Fitting an antibody Fv to a charged helical surface

A helical surface crowded with lysines, arginines and carboxylates poses a chemical problem: a binder must bury the few nonpolar side chains without stranding the charges around them. The target here was a DUF465 domain-containing protein from Gammaproteobacteria. All structures were modeled, so every binding effect is a prediction rather than a measurement.

Target: MFEQDEEIVESLLDNNKNFRRLYNKHCQLKSKVKEANEGSVMIDNLYLEELKKEKLYIKDRLSVIIEDYRHTHT

Starting Fv: VH: EVQLVESGGGLVKPGGSLKLSCAASGFRFSKYMFSWVRQTPEKRLEWVATIFVLIGVPYYPDSVKGRFTISRDNAKNSLYLQMSSLRSEDTAMYYCARWDPDFDFDDFSIYWGQGTSVTVSS VL: EIVLTQSPALMAASPGEKVTITCSVSLSDDFDMLFWYQQKSETSPKPWIYGDSGKQSGVPVRFSGSGSGTSYSLTISSMEAEDAATYYCQQEYFFKQTFGGGTKLEIK

Modelled complex:
């Protein structure tokens, strides 16, 4: 996920409650998308598209927080 | 100070098009998510569009999907709503709103503009 | 589909009375957030209460929020004339925003 920023992610997980909530939700969605990719019906495809959009939203928010941290700590 | 100023509203006939703008100042525009929210003459508040920060992906409710396009220009500190195939039910006051991607219950703020009026009438 | 139901739609209170406005949410999980807005005549809605305890700067101490999951309340401990307004609840669930129908609060 944010491999180049592992130290920043570890620090944010320890010190930012909102980041921790978002990060945990992203991990949950990542697992759900993986499980849904193994589905085979039209309802599963619409559900999968929704999960992918939710995951993308969380990833965007996490990325902004990481960039702000980098900007203020370097 | 944070300022959001909407413009571009007006009277338009059904089936017409209109482009709304939201000029922002007093903060780093590129850091924030934005949405458009409208208030109907019946005073209902309705979400109409959201645009993400870094990826710029737009999202819409079914009621406007395919007819409205949200966009942002970080260089001009401006948010836009392109509306087409307008209907009478699109008549409303349109607000832009700024959302902090790093908000929680202790330290965040939401800002709304003053609105711009759109009337769709024959 | 998420639906927010506010109750009552209209109420009046005398100065000094305690006021409670409710918002029921049809779907909730551990990720959604609930907000309250105050709107006075001819102005944009203003952020007022965040979640169960957060307040926008300048919100009087007599205002409080409470609740969780599918049931939330906004309380004014002692009504003042300036509190007459329409109050909206709003849920944010990822990028989706859903608003309640509003509660118009009048001063007696």
């Amino acid at each position: 996920m944010f491999e180049q920023d592992e130290e920043i992610v570890e620090s944010l997980l320890d010190n930012n409650k909102n980041f921790r909530r978002l990060y945990n939700k992203h991990c949950q969605l990542k697992s759900k998308v993986k499980e849904a990719n193994e589905g085979s019906v039209m309802i599963d495809n619409l559900y999968l598209e929704e999960l992918k959009k939710e995951k993308l939203y969380i990833k965007d928010r996490l990325s902004v927080i990481i960039e702000d941290y980098r900007h203020t700590h370097t | 100070e944070v300022q959001l100023v909407e413009s571009g509203g007006g009277l338009v006939k059904p089936g017409g098009s209109l482009k709304l703008s939201c000029a922002a100042s007093g903060f780093r525009f590129s850091k924030y998510m934005f949405s458009w929210v409208r208030q109907t003459p019946e005073k209902r508040l309705e979400w109409v569009a959201t645009i993400f920060v870094l990826i710029g992906v737009p999202y819409y409710p079914d009621s406007v999907k395919g007819r409205f396009t949200i966009s942002r220009d970080n260089a001009k500190n401006s948010l836009y709503l392109q509306m087409s195939s307008l209907r009478s039910e699109d008549t409303a006051m349109y607000y832009c709103a700024r959302w902090d991607p790093d908000f929680d219950f202790d330290d965040f703020s939401i800002y709304w503009g003053q609105g711009t009026s759109v009337t769709v009438s024959s | 589909e998420i639906v927010l139901t506010q109750s009552p739609a209209l109420m009046a209170a005398s100065p000094g009375e305690k006021v409670t406005i409710t918002c029921s949410v049809s779907l909730s999980d551990d990720f959604d957030m609930l907000f309250w807005y105050q709107q006075k005549s001819e102005t944009s809605p203003k952020p007022w209460i965040y979640g169960d305890s957060g307040k926008q700067s300048g919100v009087p101490v007599r205002f409080s929020g409470s609740g969780s999951g599918t049931s939330y309340s906004l309380t004014i401990s002692s009504m003042e004339a300036e509190d007459a307004a329409t109050y909206y609840c709003q849920q944010e669930y990822f990028f989706k925003q859903t608003f309640g129908g509003g509660t118009k609060l009048e001063i007696k």

Numbering is sequential along each chain. Binder residues are marked VH or VL, and unmarked residues belong to the target.

In the starting model, the second VH loop lay over Leu56, Tyr57, Asp60 and Val64, and the third reached Asn18, Arg61 and Ile65. VL Phe31, VL Phe94 and VL Phe95 covered a stretch running from Leu22 and Lys25 to Ile58, Tyr57 and Lys53. Salt bridges ringed the edge. This Fv served as the first working design.

The first mutant combined VH Ile55Lys/Tyr59Trp/Asp104Asn with VL Phe31Gln, and predicted affinity fell sharply relative to the working design. VL Gln31 still reached Arg21 and Lys25 but gave up the ring's contacts with Leu22 and Ile58. VH Lys55 lost the isoleucine's packing on Leu56 and backbone hydrogen bond to Asp60. VH Trp59 added Glu50, while VH Asn104 left Asn18. Replacing two nonpolar contacts with polar side chains was the likeliest cost.

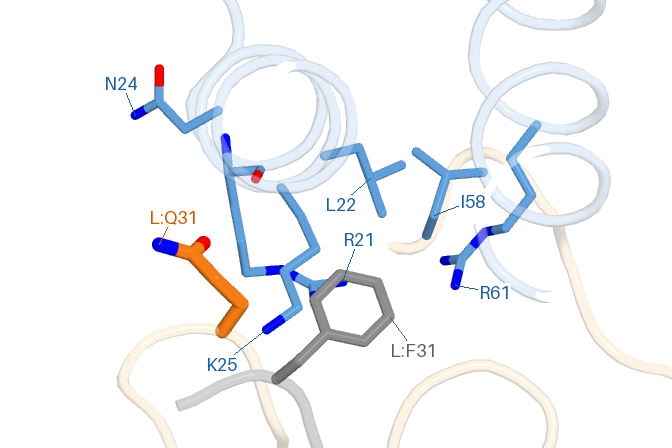
VL Phe31Gln beside Arg21, Leu22, Lys25 and Ile58, with the old side chain gray, the new one orange and target residues blue. Here and below, any dashes link polar atoms that lie close in one sampled model; the text goes by what most predictions agree on, which may be fewer bonds.

After VH Pro101Val and VL Tyr93Asp, modeled binding was on par with the working design. Valine, compact and nonpolar like proline, kept the contacts with Arg61 and Val64 and added a backbone hydrogen bond to Asn18. VL Tyr93 had only grazed Glu54, so it had little to lose. Neither edit was kept.

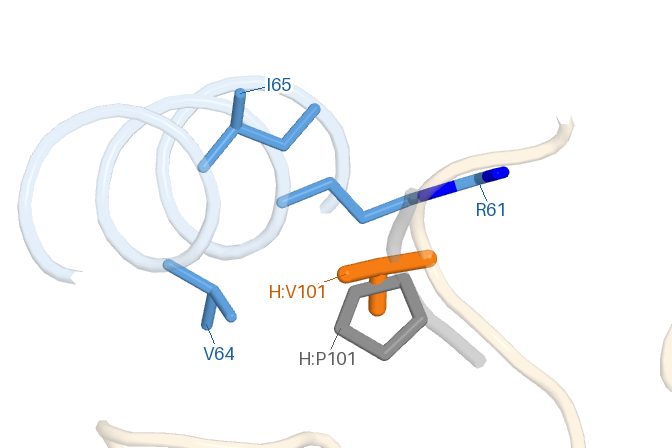
VH Pro101Val beside Arg61, Val64 and Ile65.

Carrying VH Phe52Met/Asp102Ser, the complex was predicted to be more stable, and this mutant became the working design. VH Met52 stayed on Tyr57 and Asp60 but released Leu56, while VH Tyr59 gained packing on Tyr57 and a hydrogen bond to its backbone. The flexible methionine may have let the loop settle closer. VH Ser102 kept Ile65 and shed a charge, so either edit could have been responsible.

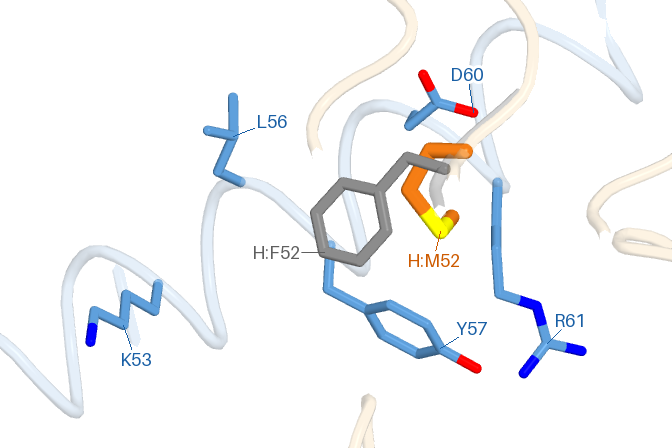
VH Phe52Met beside Leu56, Tyr57, Asp60 and Arg61.

With VH Leu54Trp/Phe103Leu and VL Phe94Trp/Phe95Lys, binding was expected to be far poorer. No reliable pose emerged, so the new contacts were unknown. VH Leu54 had rested on Ser63 and Val64, and the two VL rings had flanked Tyr57. Two bulky tryptophans and a new charge may have been too much to accommodate.

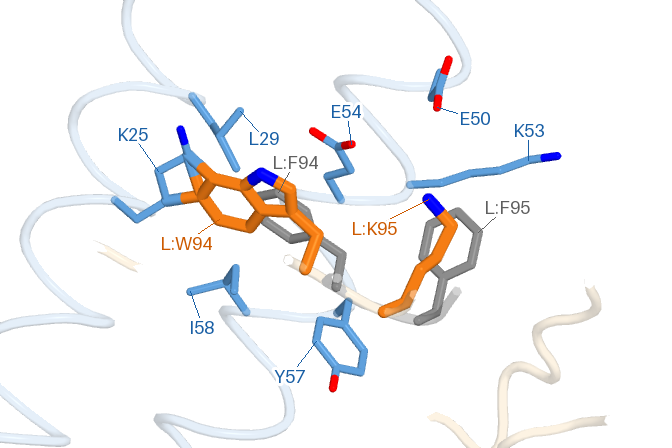
VL Phe94Trp/Phe95Lys with Lys25, Lys53, Glu54, Tyr57 and Ile58.

Following VH Lys31Arg/Phe103Ala/Asp104Tyr and VL Phe95Tyr, the target was predicted to be bound better, and all four edits entered the working design. VH Lys31 had by then drifted to marginal contact, whereas arginine packed on Val64 and formed a salt bridge with Asp68, as did VH Arg28. VH Tyr104 lay against Asn18 and Arg21, which the aspartate had hardly engaged. VL Tyr95 kept its ring on Lys53 and Tyr57 and added a hydrogen bond to Glu50, a natural role for its hydroxyl. VH Ala103 preserved a backbone bond to Arg61. The credit could not be divided among them.

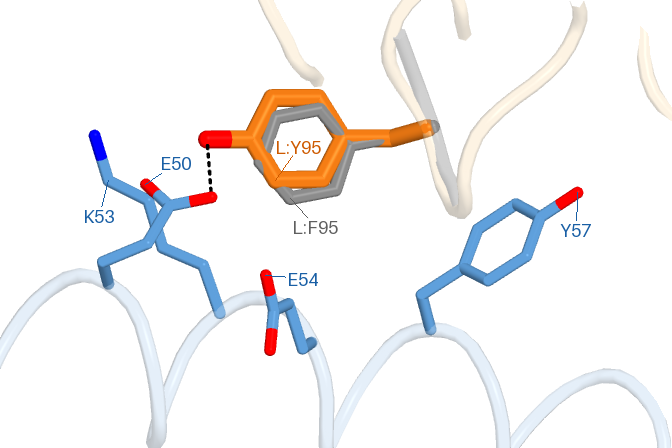
VL Phe95Tyr beside Glu50, Lys53, Glu54 and Tyr57.

Predicted affinity following VH Leu54Val and VL Phe94Leu was maintained. Valine reproduced the leucine's contacts with Asp60, Ser63 and Val64. VL Leu94 no longer reached Lys25 or Leu29 but held Glu54, Tyr57 and Ile58, suggesting that smaller nonpolar side chains could serve here. The working design stayed unchanged.

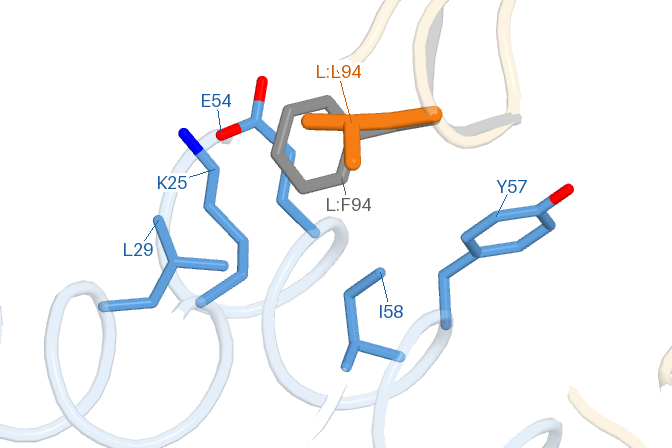
VL Phe94Leu beside Lys25, Leu29, Glu54, Tyr57 and Ile58.

Modeled binding after VH Leu54Gly/Tyr104Phe and VL Asp29Asn/Phe31Tyr was worse than that of the working design. The ring swaps changed little: VH Phe104 added Leu22, VL Tyr31 lost Arg21, and VL Asp29 had been peripheral anyway. VH Gly54, however, lost all steady contact, and neighboring VH Ile55 lost its bond to Asp60. Glycine probably both uncovered Val64 and loosened the loop.

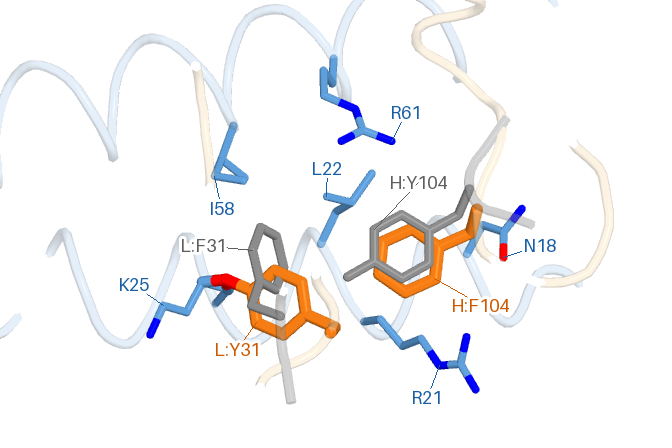
VL Phe31Tyr and VH Tyr104Phe beside Asn18, Arg21, Leu22, Lys25 and Ile58.

Carrying VH Leu54Phe and VL Phe31Leu/Phe94Leu/Tyr95Pro, the complex appeared less stable in the model. VH Phe54 retained the leucine's contacts, but VL Leu31 fell short of Leu22 and Ile58, and VL Pro95 kept only Tyr57. VL Leu94, tolerated earlier, now left Tyr57 and Ile58. Its fit seemed to depend on having aromatic neighbors.

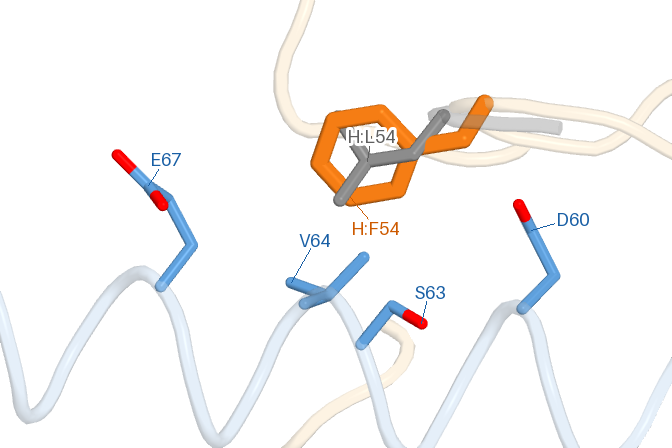
VH Leu54Phe beside Asp60, Ser63, Val64 and Glu67.

With VH Val53Ile/Tyr104Gly and VL Phe31Met/Tyr95Trp, binding was predicted to be poorer. VH Ile53 behaved like valine, and VL Met31 still covered Leu22, Lys25 and Ile58. VH Gly104 gave up the packing on Asn18 and Arg21, while VL Trp95 packed broadly but made no hydrogen bond to Glu50. Either loss could have mattered.

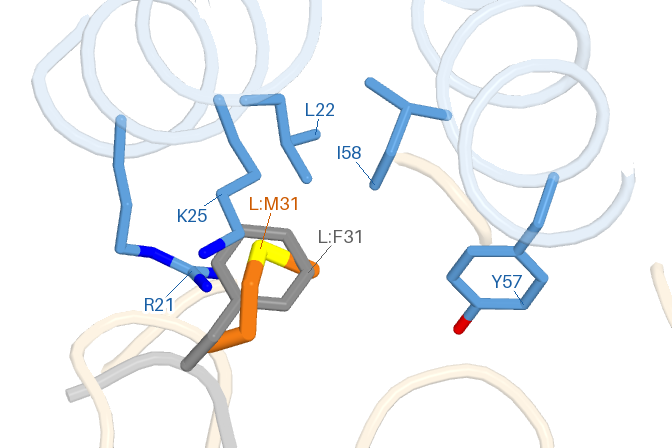
VL Phe31Met beside Arg21, Leu22, Lys25 and Ile58.

Following VH Tyr59Pro and VL Tyr93Arg/Phe94Tyr/Tyr95Val, the target was expected to be bound far worse than by the working design. The pose shifted. VH Pro59 could not replace the tyrosine's hydrogen bonds to the backbone of Lys53 and Tyr57, and VL Val95 lost Glu50 and Lys53. VL Tyr94 no longer packed on Tyr57, and VL Arg93 found no partner. Disturbing three rings around Tyr57 together probably unseated the Fv.

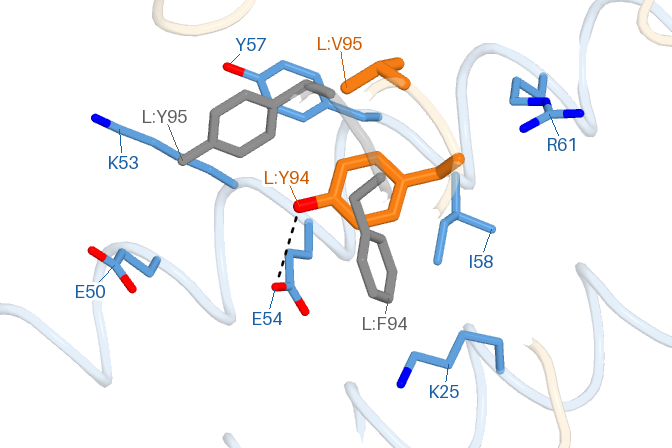
VL Phe94Tyr/Tyr95Val beside Glu50, Lys53, Glu54, Tyr57 and Ile58.

Computed affinity following VH Arg28Ser/Ser102Pro decreased. VH Ser28 was too short and uncharged to bridge to Asp68. VH Pro102, which has no backbone NH, lost the serine's backbone bond to Asn18 and most of its contact with Ile65. Both changes plausibly weakened this end of the site.

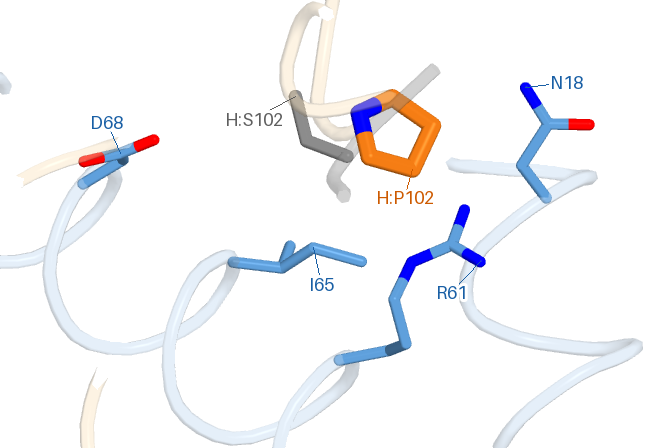
VH Ser102Pro beside Asn18, Arg61, Ile65 and Asp68.

After VH Arg28Leu/Met52Phe, predicted binding was worse than that of the working design. Leucine abandoned Asp68. The restored phenylalanine lacked the contact that methionine now made with Arg61, and VH Tyr59 lost its bond to the Tyr57 backbone. This fitted a preference for methionine, although the missing salt bridge confounded the comparison.

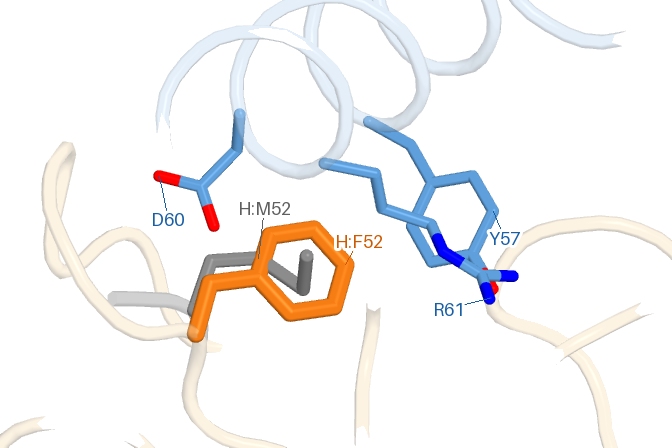
VH Met52Phe beside Tyr57, Asp60 and Arg61.

Carrying VH Arg31Asn and VL Asp30Glu, the modeled complex appeared less stable. VL Glu30 kept the backbone bond to Arg21. VH Asn31 barely reached Val64, and both arginine bridges to Asp68 vanished, which made the loss of this long cationic side chain the likelier cause.

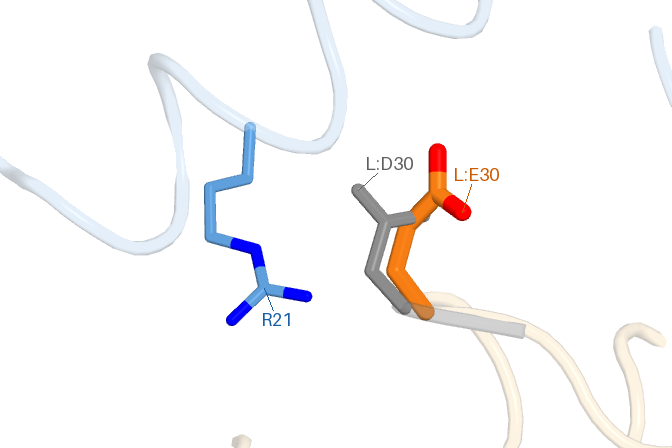
VL Asp30Glu beside Arg21.

With VH Leu54Gly/Gly56Tyr and VL Phe94Leu/Tyr95Arg, poorer binding was predicted. VL Arg95 formed salt bridges with Glu50 and Glu54, but VL Leu94 kept only Glu54. VH Gly54 left Ser63 and Val64 uncovered, and VH Tyr56 lost the glycine's backbone bond to Asp60. The exposed ion pairs apparently did not repay these losses.

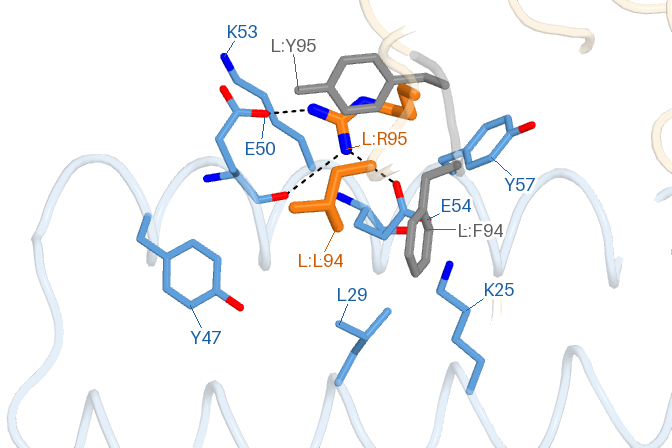
VL Phe94Leu/Tyr95Arg beside Lys25, Glu50, Lys53, Glu54 and Tyr57.

Following VH Ser102Gly and VL Asp30Met, the target was predicted to be bound less well. VH Gly102 kept the backbone bond to Asn18 but had no side chain for Ile65. VL Met30 lost the bond to Arg21 and removed a negative charge from a basic neighborhood. VL Asp29 bridged to Lys25, evidently without compensating.

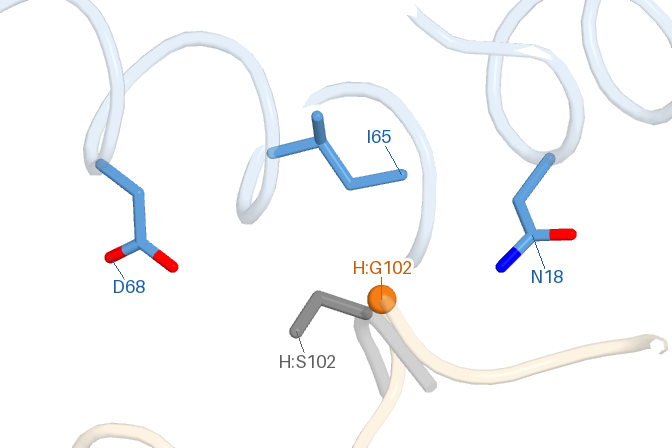
VH Ser102Gly beside Asn18, Ile65 and Asp68.

Predicted affinity following VH Leu54Val/Tyr59Leu/Pro101Ser and VL Asp30Gln decreased. VH Leu59 still packed on Lys53 and Tyr57 but had no hydroxyl for their backbone. VH Ser101 traded Arg61 and Val64 for Ile65, and VL Gln30 left Arg21. VH Val54 also slipped off Val64, though its earlier tolerance pointed toward the accompanying edits.

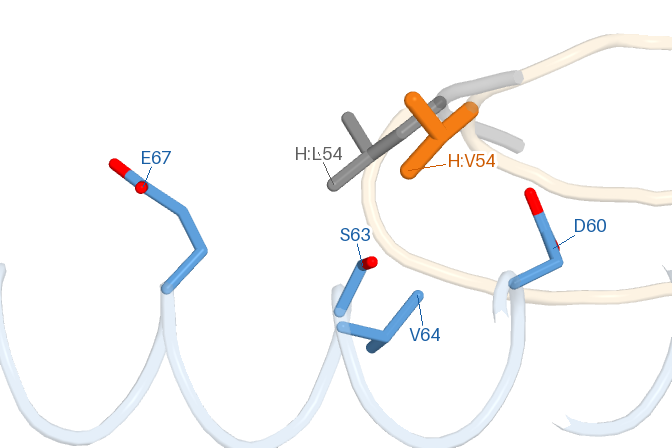
VH Leu54Val beside Asp60, Ser63, Val64 and Glu67.

Modeled binding after VH Leu54Val and VL Phe31Leu/Glu92Asp/Tyr95Pro was worse than that of the working design. VL Leu31 held only Lys25, VL Pro95 made no steady contact, and the shorter VL Asp92 lost the glutamate's hydrogen bond to Tyr57. VH Val54 stayed on Asp60 but left Ser63 and Val64. Several shortened side chains probably left the surface underfilled.

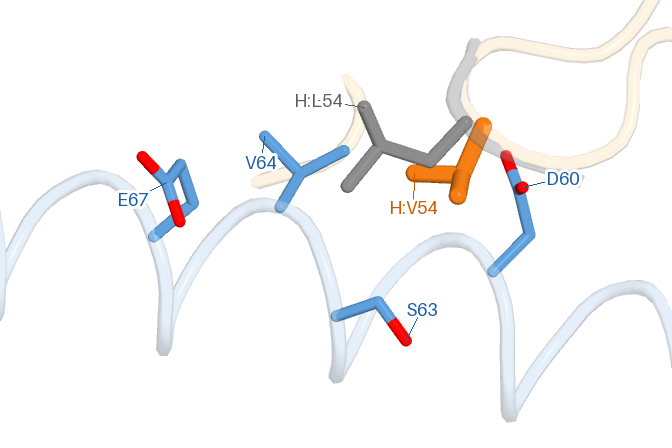
VH Leu54Val with target residues Asp60, Ser63 and Val64.

The best design overall was therefore the fifth mutant, carrying VH Lys31Arg/Phe52Met/Asp102Ser/Phe103Ala/Asp104Tyr and VL Phe95Tyr. Its interface was modeled with confidence, and it was predicted to bind far better than the starting Fv.

Final Fv: VH: EVQLVESGGGLVKPGGSLKLSCAASGFRFSRYMFSWVRQTPEKRLEWVATIMVLIGVPYYPDSVKGRFTISRDNAKNSLYLQMSSLRSEDTAMYYCARWDPSAYFDDFSIYWGQGTSVTVSS VL: EIVLTQSPALMAASPGEKVTITCSVSLSDDFDMLFWYQQKSETSPKPWIYGDSGKQSGVPVRFSGSGSGTSYSLTISSMEAEDAATYYCQQEYFYKQTFGGGTKLEIK

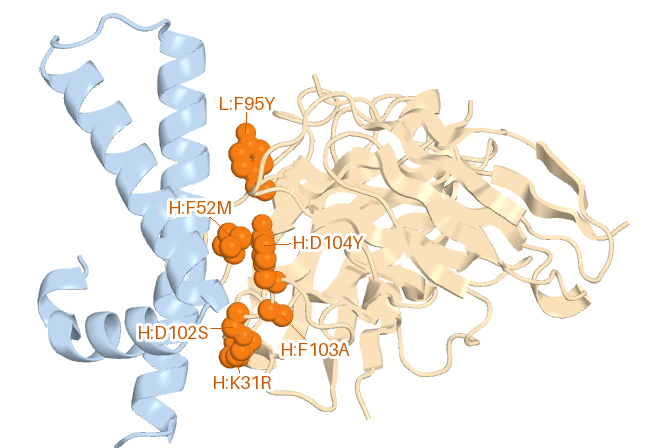
The final complex, with the target pale blue, the binder pale orange and side chains that differ from the start as orange spheres.

Because edits always came in groups, the preference at any single position remained an inference. The predictions favored enclosing Tyr57 with flexible VH Met52, nonpolar VL Phe94 and tyrosines at VH 59 and VL 95, whose hydroxyls could reach the target backbone and Glu50, with VL Glu92 supplying another hydrogen bond. They favored a large nonpolar side chain such as VL Phe31 over Leu22 and Ile58. Around Asp60, they favored backbone hydrogen bonds from VH 53 to 56, with aliphatic side chains at VH 53 to 55 and glycine at VH 56. Compact nonpolar residues at VH 101 suited Arg61 and Val64, serine at VH 102 suited Ile65, and a ring at VH 104 suited Asn18 and Arg21. At the rim, arginines at VH 28 and 31 matched Asp68, and an acidic VL 30 sat well beside Arg21.

The predictions argued against polar replacements on the nonpolar patches, glycine where a side chain had packed, proline in place of the hydrogen-bonding tyrosines, and shrinking several aromatic residues at once. New salt bridges did not rescue mutants that had lost that packing.